An arginine in a loop of the target, ribosomal RNA small subunit methyltransferase D from Gammaproteobacteria, is the most distinctive residue of the site that a nanobody addresses here. All structures and binding outcomes below come from computation, and none is measured.

Target sequence: MAKKRLGKKTAAPGRLRIVGGRLRSRVLPVPAVEGLRPTPERVRETLFNWLAEVTEGSRCLDLCAGTGALGFEALSRGAAQVTFVENSRVASSALQKAADLLEASNVTIANADALQWLATAPASAFDIVFVDPPYAAGLVPDLCRLLDTRGWLADRALVYLEHDKRQAAPLLPENWLSLKDKNAGNVRYCLFAVQAAR

Starting nanobody: EVQLVESGGGTVQPGGSLRLSCEVSGTVFRYLIYGWDRQAPGKQRELVATILFEASGAYADSVKGRFAISRDKDKNTVYLEMNNLKPEDTAVYYCDVPYRPSPGSPYEISWGQGTQVTVSS

This is the structural model for those sequences.
């Protein structure tokens, strides 16, 4: 009768270290929520090397933000503003506490479901969007469609996408040109340039 | 501001090759997503190739495998190698660069004057 694991479904509280930029080496607490883990430092380093020429002054969206690892890294590397969308109230509150700790005034946090938010909020164009939803089949195509069709993407916006390599590749808008496509384990990491909607 | 000057266009037979060049001047290199667009008569402008930083390029399906974009940072020049040209590649080709006038503002796109590519038998 080993039921002591019930209360330990969440991992121990963790840490998010910012890898580069003006906030390099700052450490943010990660709340103990099951499945809430920051994007690995190696992956963030690779992604932001790809984005090195474009992050400064950009408007970034961290969709399905989780720990905010991608959004806070973008902030550290000179993004002009970062919007986080996170469904979990606990994770959303932790994002706000992290932004306060960093004394960041150019951050917006929406505690909302990403699909609902993209469908109903007043659209504002972003230059860089991070799409890293919780592992669940079907979310990526709908998120990308709403991004593409509801005015969320600036001309030549960059979209970073993670998806499960073991499942069929998600259907993406035809006007998204693939710049990077890499694997780590069972996860595929993709970067796209968005061709202007006519 | 940024200025872009395209060259290298001309007339070529189907299956032929051309190399377009785009010389870039001005204070734009902080926002370095270069593109090549084309506009055929009576059609809308379409992005055919783009390059981010010094990474590999991305291409429209209609030119993938035939076109290659590259950048020479030392010469402030962007290239488009076009191989196995087809009549439907006939268009004016424009080099472009999105740039941001100030932090948080939308990108603006600077365009060159274009260079004509004609593929005819």
């Amino acid at each position: 009768m080993a039921k002591k694991r019930l209360g330990k479904k969440t991992a121990a509280p963790g840490r998010l270290r910012i890898v580069g930029g003006r906030l390099r080496s700052r450490v943010l607490p990660v709340p103990a929520v099951e499945g809430l883990r920051p994007t690995p430092e190696r992956v963030r380093e690779t992604l932001f090397n790809w984005l090195a020429e474009v992050t400064e002054g950009s408007r970034c969206l961290d969709l399905c933000a989780g720990t905010g690892a991608l959004g806070f890294e973008a902030l550290s590397r000179g993004a002009a503003q970062v919007t986080f969308v996170e469904n979990s109230r606990v994770a959303s509150s932790a994002l706000q506490k992290a932004a306060d700790l960093l004394e960041a005034s150019n951050v917006t946090i929406a505690n909302a479901d990403a699909l609902q938010w993209l469908a109903t909020a007043p659209a504002s164009a972003f230059d860089i969007v991070f799409v890293d939803p919780p592992y669940a089949a079907g979310l990526v195509p709908d998120l990308c469609r709403l991004l593409d069709t509801r005015g969320w993407l600036a001309d030549r916006a960059l979209v970073y996408l993670e998806h499960d390599k073991r499942q069929a590749a998600p259907l993406l808008p035809e006007n998204w040109l693939s710049l990077k496509d890499k694997n780590a384990g069972n996860v595929r990491y993709c970067l796209f340039a968005v061709q202007a909607a006519r | 501001e940024v200025q872009l000057v395209e060259s290298g266009g001309g007339t070529v037979q189907p299956g032929g090759s051309l190399r377009l060049s785009c010389e870039v001047s001005g204070t734009v290199f902080r926002y370095l997503i270069y593109g090549w667009d084309r506009q055929a008569p009576g059609k809308q402008r379409e992005l055919v190739a783009t390059i981010l930083f010094e990474a590999s390029g991305a291409y429209a399906d209609s030119v993938k495998g035939r076109f290659a974009i590259s950048r020479d940072k030392d010469k402030n020049t962007v290239y488009l190698e076009m191989n196995n040209l087809k009549p439907e590649d006939t268009a004016v080709y424009y080099c472009d660069v999105p740039y941001r006038p100030s932090p948080g503002s939308p990108y603006e796109i600077s365009w060159g004057q274009g260079t004509q590519v004609t593929v005819s038998s």

Numbering runs sequentially along each chain, without an antibody scheme. The arginine, target R156, forms salt bridges with binder D37 and D96 and lies against binder L47 and P98. Nearby, the target presents strand leucines (L158, L177, L179) and acidic loop residues (E53, E56, D127, D155). Each round modifies the working design, the best binder so far.

Round 1 combines T50->P, R100->F and P106->N, and this variant of the working design is predicted to be a much weaker binder. No reliable pose emerges. Binder R100, in CDR3, normally forms a salt bridge with target D127 and a hydrogen bond to the backbone of target G57, despite the like charge of target R59 nearby. Phenylalanine can supply neither bond. The other two positions make only faint contact, but moving prolines may distort CDR2 and CDR3, so the cause is unresolved.

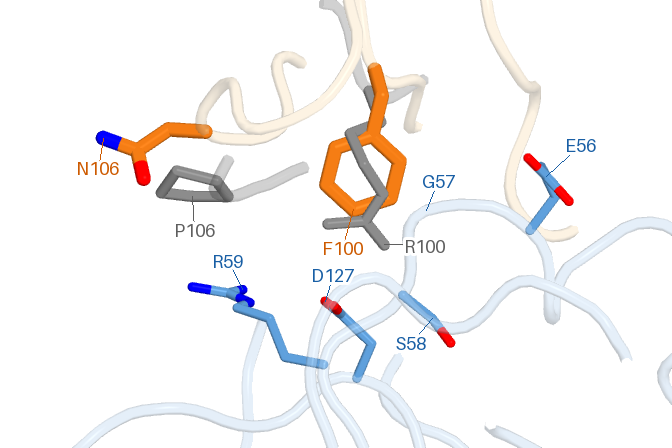
R100->F and P106->N near target G57, R59 and D127, with old side chains gray, new ones orange and target residues blue. In every panel, a dashed line is a polar contact in that particular model; the description keeps to bonds found in a majority of the models.

With F29->L and R100->Y in round 2, the binder is expected to bind far less tightly. Its placement is again uncertain. Binder F29, in CDR1, has no lasting target contact, which makes the lost arginine the likelier cause: tyrosine can donate a hydrogen bond but has no positive charge for target D127.

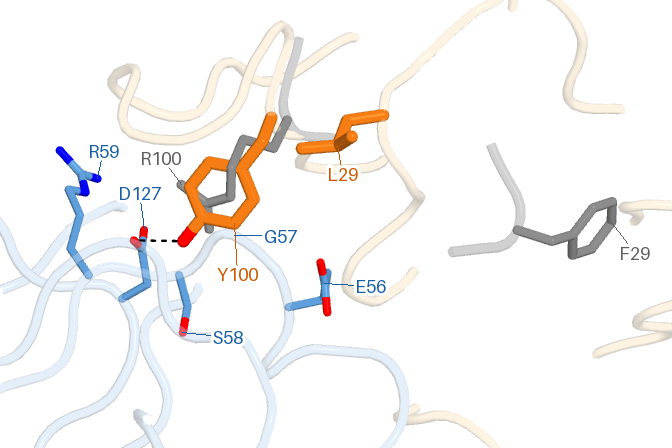
R100->Y and F29->L, shown with target G57, R59 and D127.

In round 3, what F53->H and Y59->D produce in CDR2 is essentially unaltered predicted binding. Binder H53 rests against target E53, as the phenylalanine does, and adds a hydrogen bond to it. Binder D59 gives up the tyrosine's light touch on target L177. The effects may each be small, or they may cancel.

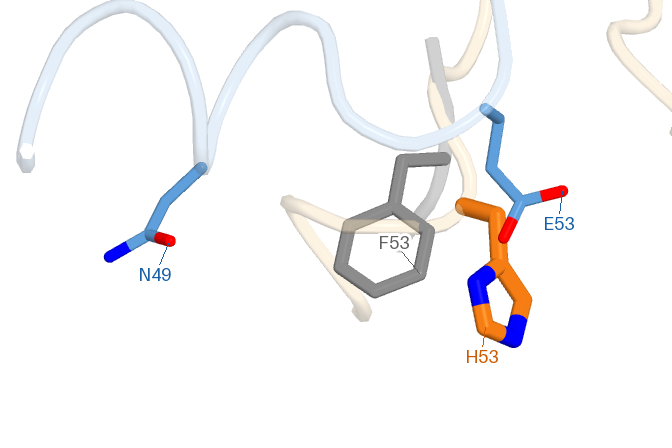
F53->H beside target N49 and E53.

According to the prediction for round 4, F53->I with G104->S makes the binder worse at holding the target. In the working design, binder F53 lies on target E53, and binder G104 in CDR3 bonds backbone to backbone with target G57. A branched isoleucine may replace a flat ring poorly, but without a dependable pose the two changes cannot be separated.

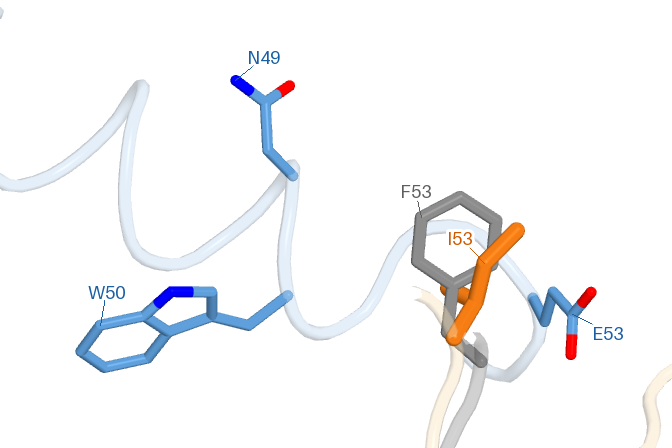
F53->I with target N49, W50 and E53.

Round 5 introduces I33->V, T50->R and Y107->W, giving what is modelled as a much weaker binder. The complex cannot be placed with confidence. Valine shortens the CDR1 side chain that covers target V54 and L158, while arginine puts a long, charged group where threonine skims target L177, L179 and A193. Tryptophan enlarges the CDR3 ring lying against target D127. Any of these could spoil the fit.

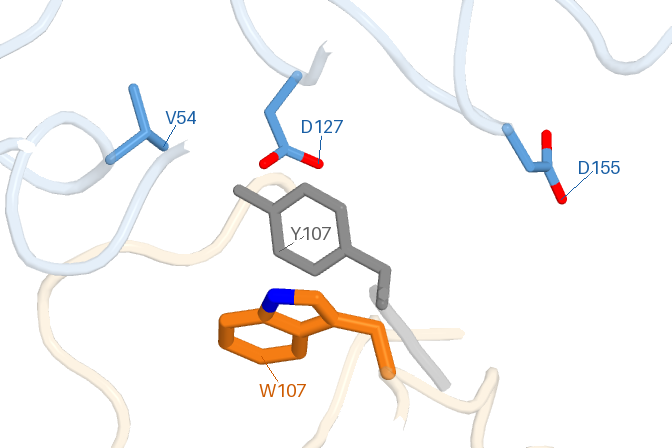
Y107->W near target V54, D127 and D155, with the variant laid onto the earlier design's pose.

With L52->D and P103->V in round 6, the binder is expected to bind far less tightly. Binder L52, in CDR2, sits against target L158 and L179, whereas binder P103 only grazes target G57 and A80. No trustworthy pose is available, but the cost of bringing a carboxylate onto a leucine patch is a plausible explanation.

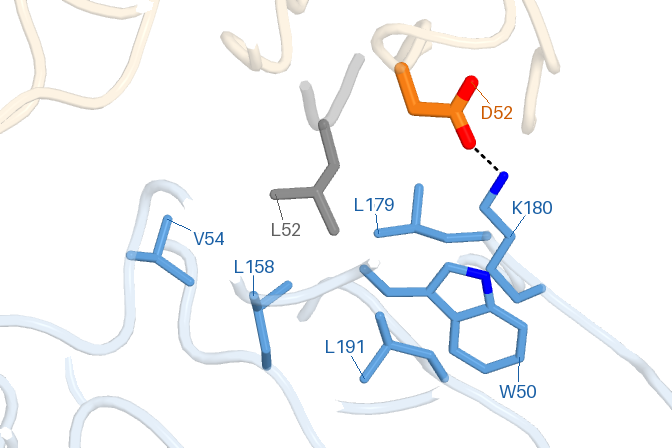
L52->D among target W50, V54, L158 and L179.

Round 7 tests Y59->F alone and produces about the same predicted binding. Either ring just brushes target L177, so the hydroxyl at this CDR2 position appears dispensable. The tyrosine stays in the working design.

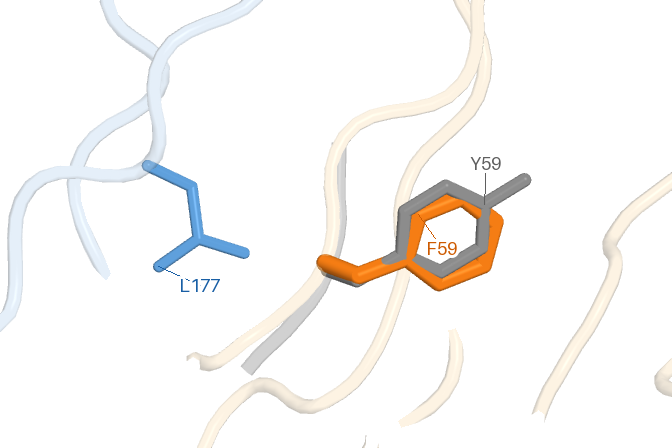
Y59->F next to target L177.

In round 8, F29->L, A58->Y and D96->N are predicted to make the binder much worse at holding the target. Binder A58, in CDR2, fits against target L177 and L179, where a tyrosine may lack room. Asparagine at CDR3 position 96 keeps roughly the shape of aspartate but loses the charge that pairs with target R156. Both are credible causes, and the variant yields no secure pose to decide between them.

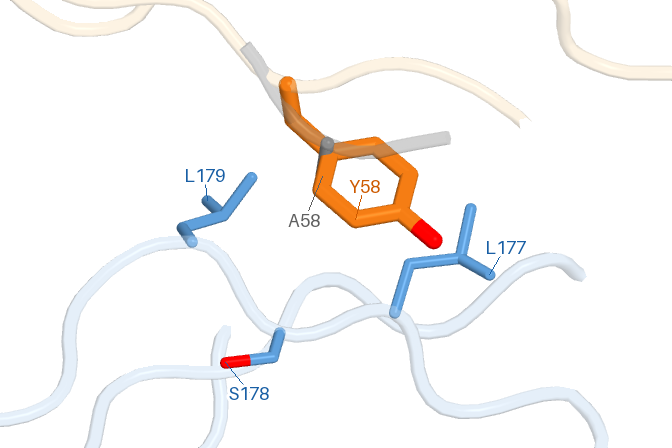
A58->Y with target L177, S178 and L179.

Round 9 brings L52->A, F53->Y and I109->V, and the variant is computed to be a much weaker binder. Its position on the target is unresolved. Alanine removes most of the side chain covering target L158 and L179, tyrosine adds a hydroxyl to the ring by target E53, and valine trims the CDR3 residue resting on target D155. Lost hydrophobic contact at binder position 52 would agree with round 6, though neither round isolates it.

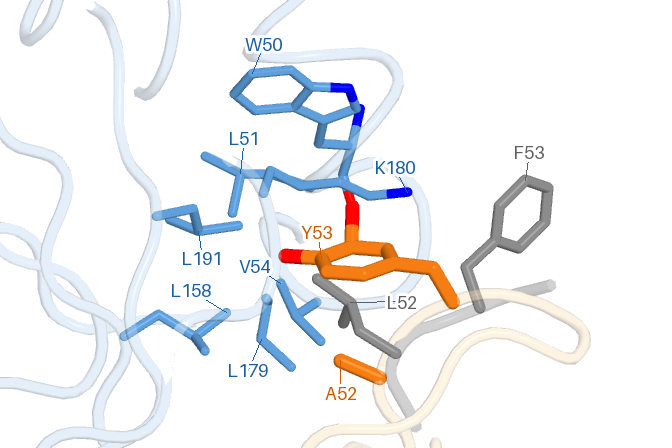
F53->Y and L52->A near target W50, V54, L158 and L179.

With F29->R, Y59->W and R100->K in round 10, the binder is expected to bind less tightly. No clear pose results. Binder positions 29 and 59 have little or no target contact beforehand. Lysine preserves the charge at position 100, but may not reach both target D127 and the target G57 backbone as the broad guanidinium group does. The accompanying changes leave this uncertain.

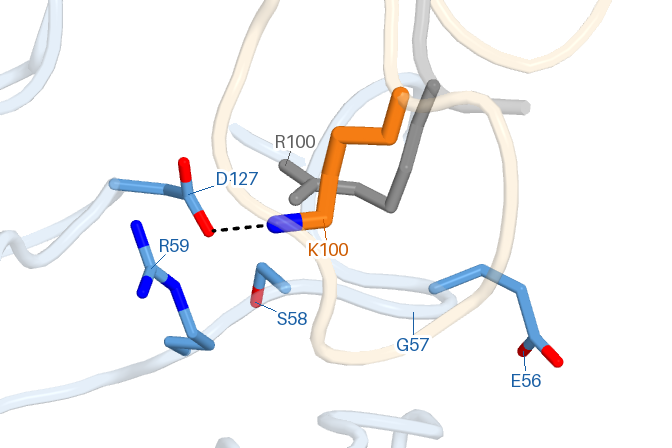
R100->K with target E56, G57, R59 and D127.

What E54->S in CDR2 produces in round 11 is tighter predicted binding. Neither glutamate nor serine holds a steady target contact here. Elsewhere, binder I33 gains a backbone hydrogen bond to target R156 and loses its packing on target V54. Removing a negative charge may ease the approach to a site with several acidic residues, but the contacts offer no direct explanation. This variant becomes the working design.

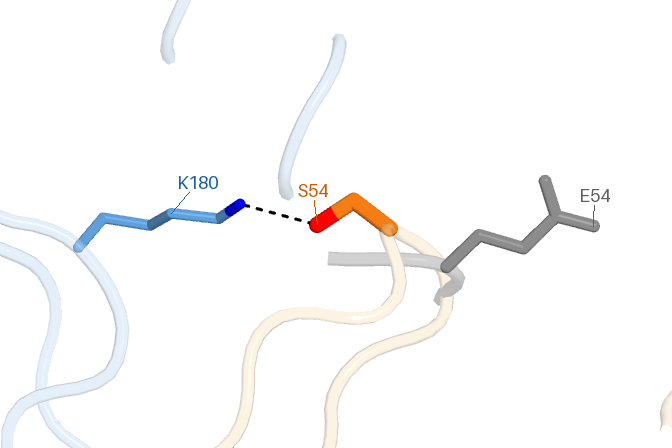
E54->S, shown with target K180.

According to the prediction for round 12, A58->G with Y107->H makes the binder much better at holding the target. Binder H107 keeps the tyrosine's packing on target D127 and adds hydrogen bonds to that residue and to the backbone of target D155. A compact ring with polar nitrogens seems well suited to this acidic spot. Glycine loosens the contact of binder position 58 with target L177, S178 and L179.

CDR1 also rearranges. Binder Y31 and L32 form backbone hydrogen bonds with target E53, and Y31 replaces L32 against target V54. Binder F29 loses a contact it has by now made with target E56, and binder I33 loses its new bond. The histidine offers the more obvious explanation, although it is not tested alone. Both changes are carried forward.

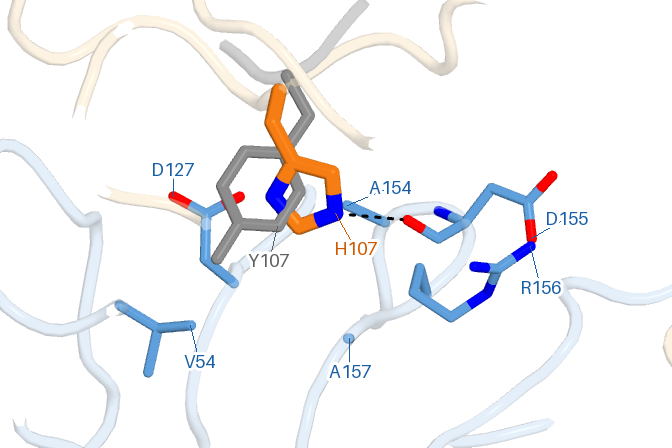
Y107->H among target V54, D127, D155 and R156.

Round 13 makes the single change L52->K, and this variant is predicted to be a much weaker binder. It has no convincing pose, and here the loss belongs to one position. Lysine is long enough to stand in for leucine but brings a charge to target L158 and L179. Together with the aspartate and alanine variants, this suggests that the patch needs a sizeable nonpolar partner.

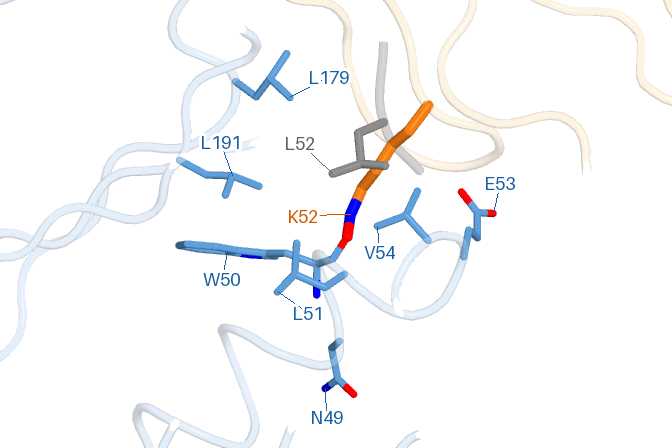
L52->K near target W50, V54, L179 and L191.

With S56->V, P98->V and G104->S in round 14, the binder is expected to bind far more tightly. In CDR2, binder V56 nestles against target W50, L179 and K180, where serine only skims L179, plausibly extending the hydrophobic contact. In CDR3, binder V98 lies against target R156 as proline does, while binder S104 lacks the glycine's backbone bond to target G57.

The pose shifts as well. Binder R30 gains a salt bridge with target E53, binder L32 and I33 settle on target V54, and the CDR1 contacts gained in round 12 disappear. No single change can be credited, and all three enter the working design. G104->S, which also appears in round 4, is evidently tolerated in this setting.

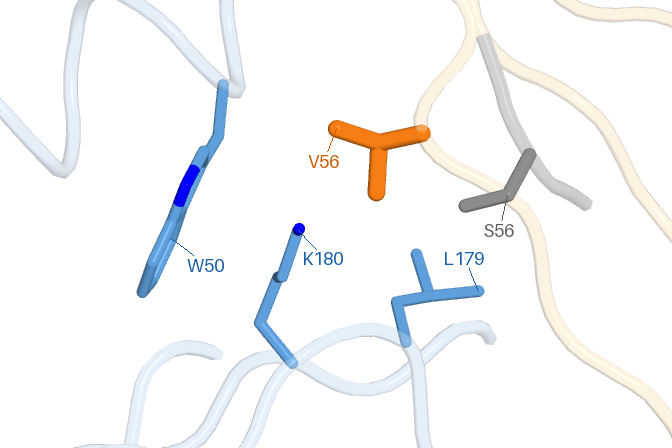
S56->V with target W50, L179 and K180, the old binder laid onto the new pose.

In round 15, what G57->Y and G58->A produce in CDR2 is about the same predicted binding. Binder Y57, for all its bulk, touches target S178 and L179 as lightly as glycine does. Binder A58 restores packing on target L177 and L179 without evident benefit, so either small residue seems acceptable there. Neither change is kept.

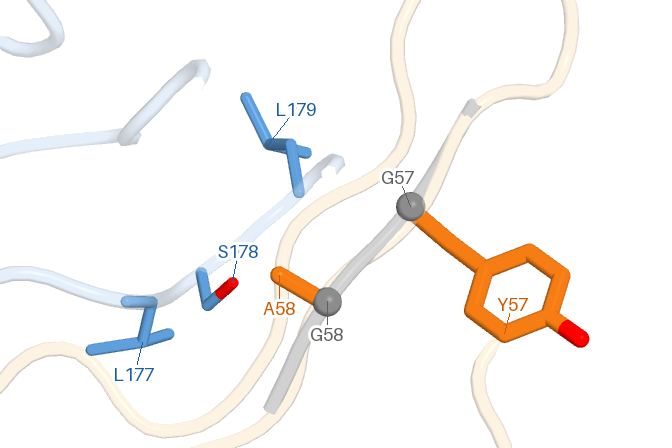
G58->A and G57->Y along target L177, S178 and L179.

The best design overall is that of round 14, carrying E54->S, S56->V, A58->G, P98->V, G104->S and Y107->H. It is predicted to bind far more strongly than the starting nanobody, with a confidently modelled interface.

Final nanobody: EVQLVESGGGTVQPGGSLRLSCEVSGTVFRYLIYGWDRQAPGKQRELVATILFSAVGGYADSVKGRFAISRDKDKNTVYLEMNNLKPEDTAVYYCDVVYRPSPSSPHEISWGQGTQVTVSS

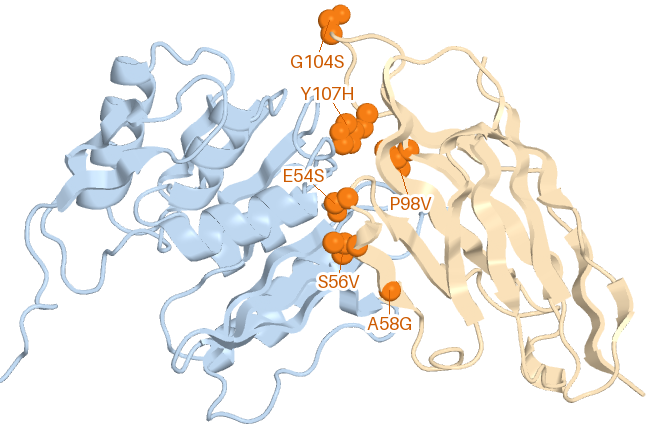
The whole final complex, with the target pale blue, the binder pale orange and side chains that differ from the start as orange spheres.

For this target, the predictions favor nonpolar side chains over the strands and complementary charges at the loops. Leucine at binder position 52, against target L158 and L179, is the best-supported requirement. Binder L47 extends the coverage to target L177 and A193, binder V56 to target W50, and binder L32 and I33 to target V54. Target R156 is met by the acids D37 and D96, with binder V98 alongside.

In the final pose, binder R30 pairs with target E53, and binder R100 now pairs with target E56. Binder H107 lies against target D127 and hydrogen-bonds to the backbone of target V54 and E56. The predictions also favor a ring at binder position 53, a small residue at 58, and serine over glutamate at 54, where it ends up bonded to the backbone of target W50.

They most clearly disfavor lysine at binder position 52. On the weaker evidence of combined changes, they also argue against aspartate or alanine there, bulk at 58, loss of the acid at 96, and replacement of the arginine at 100.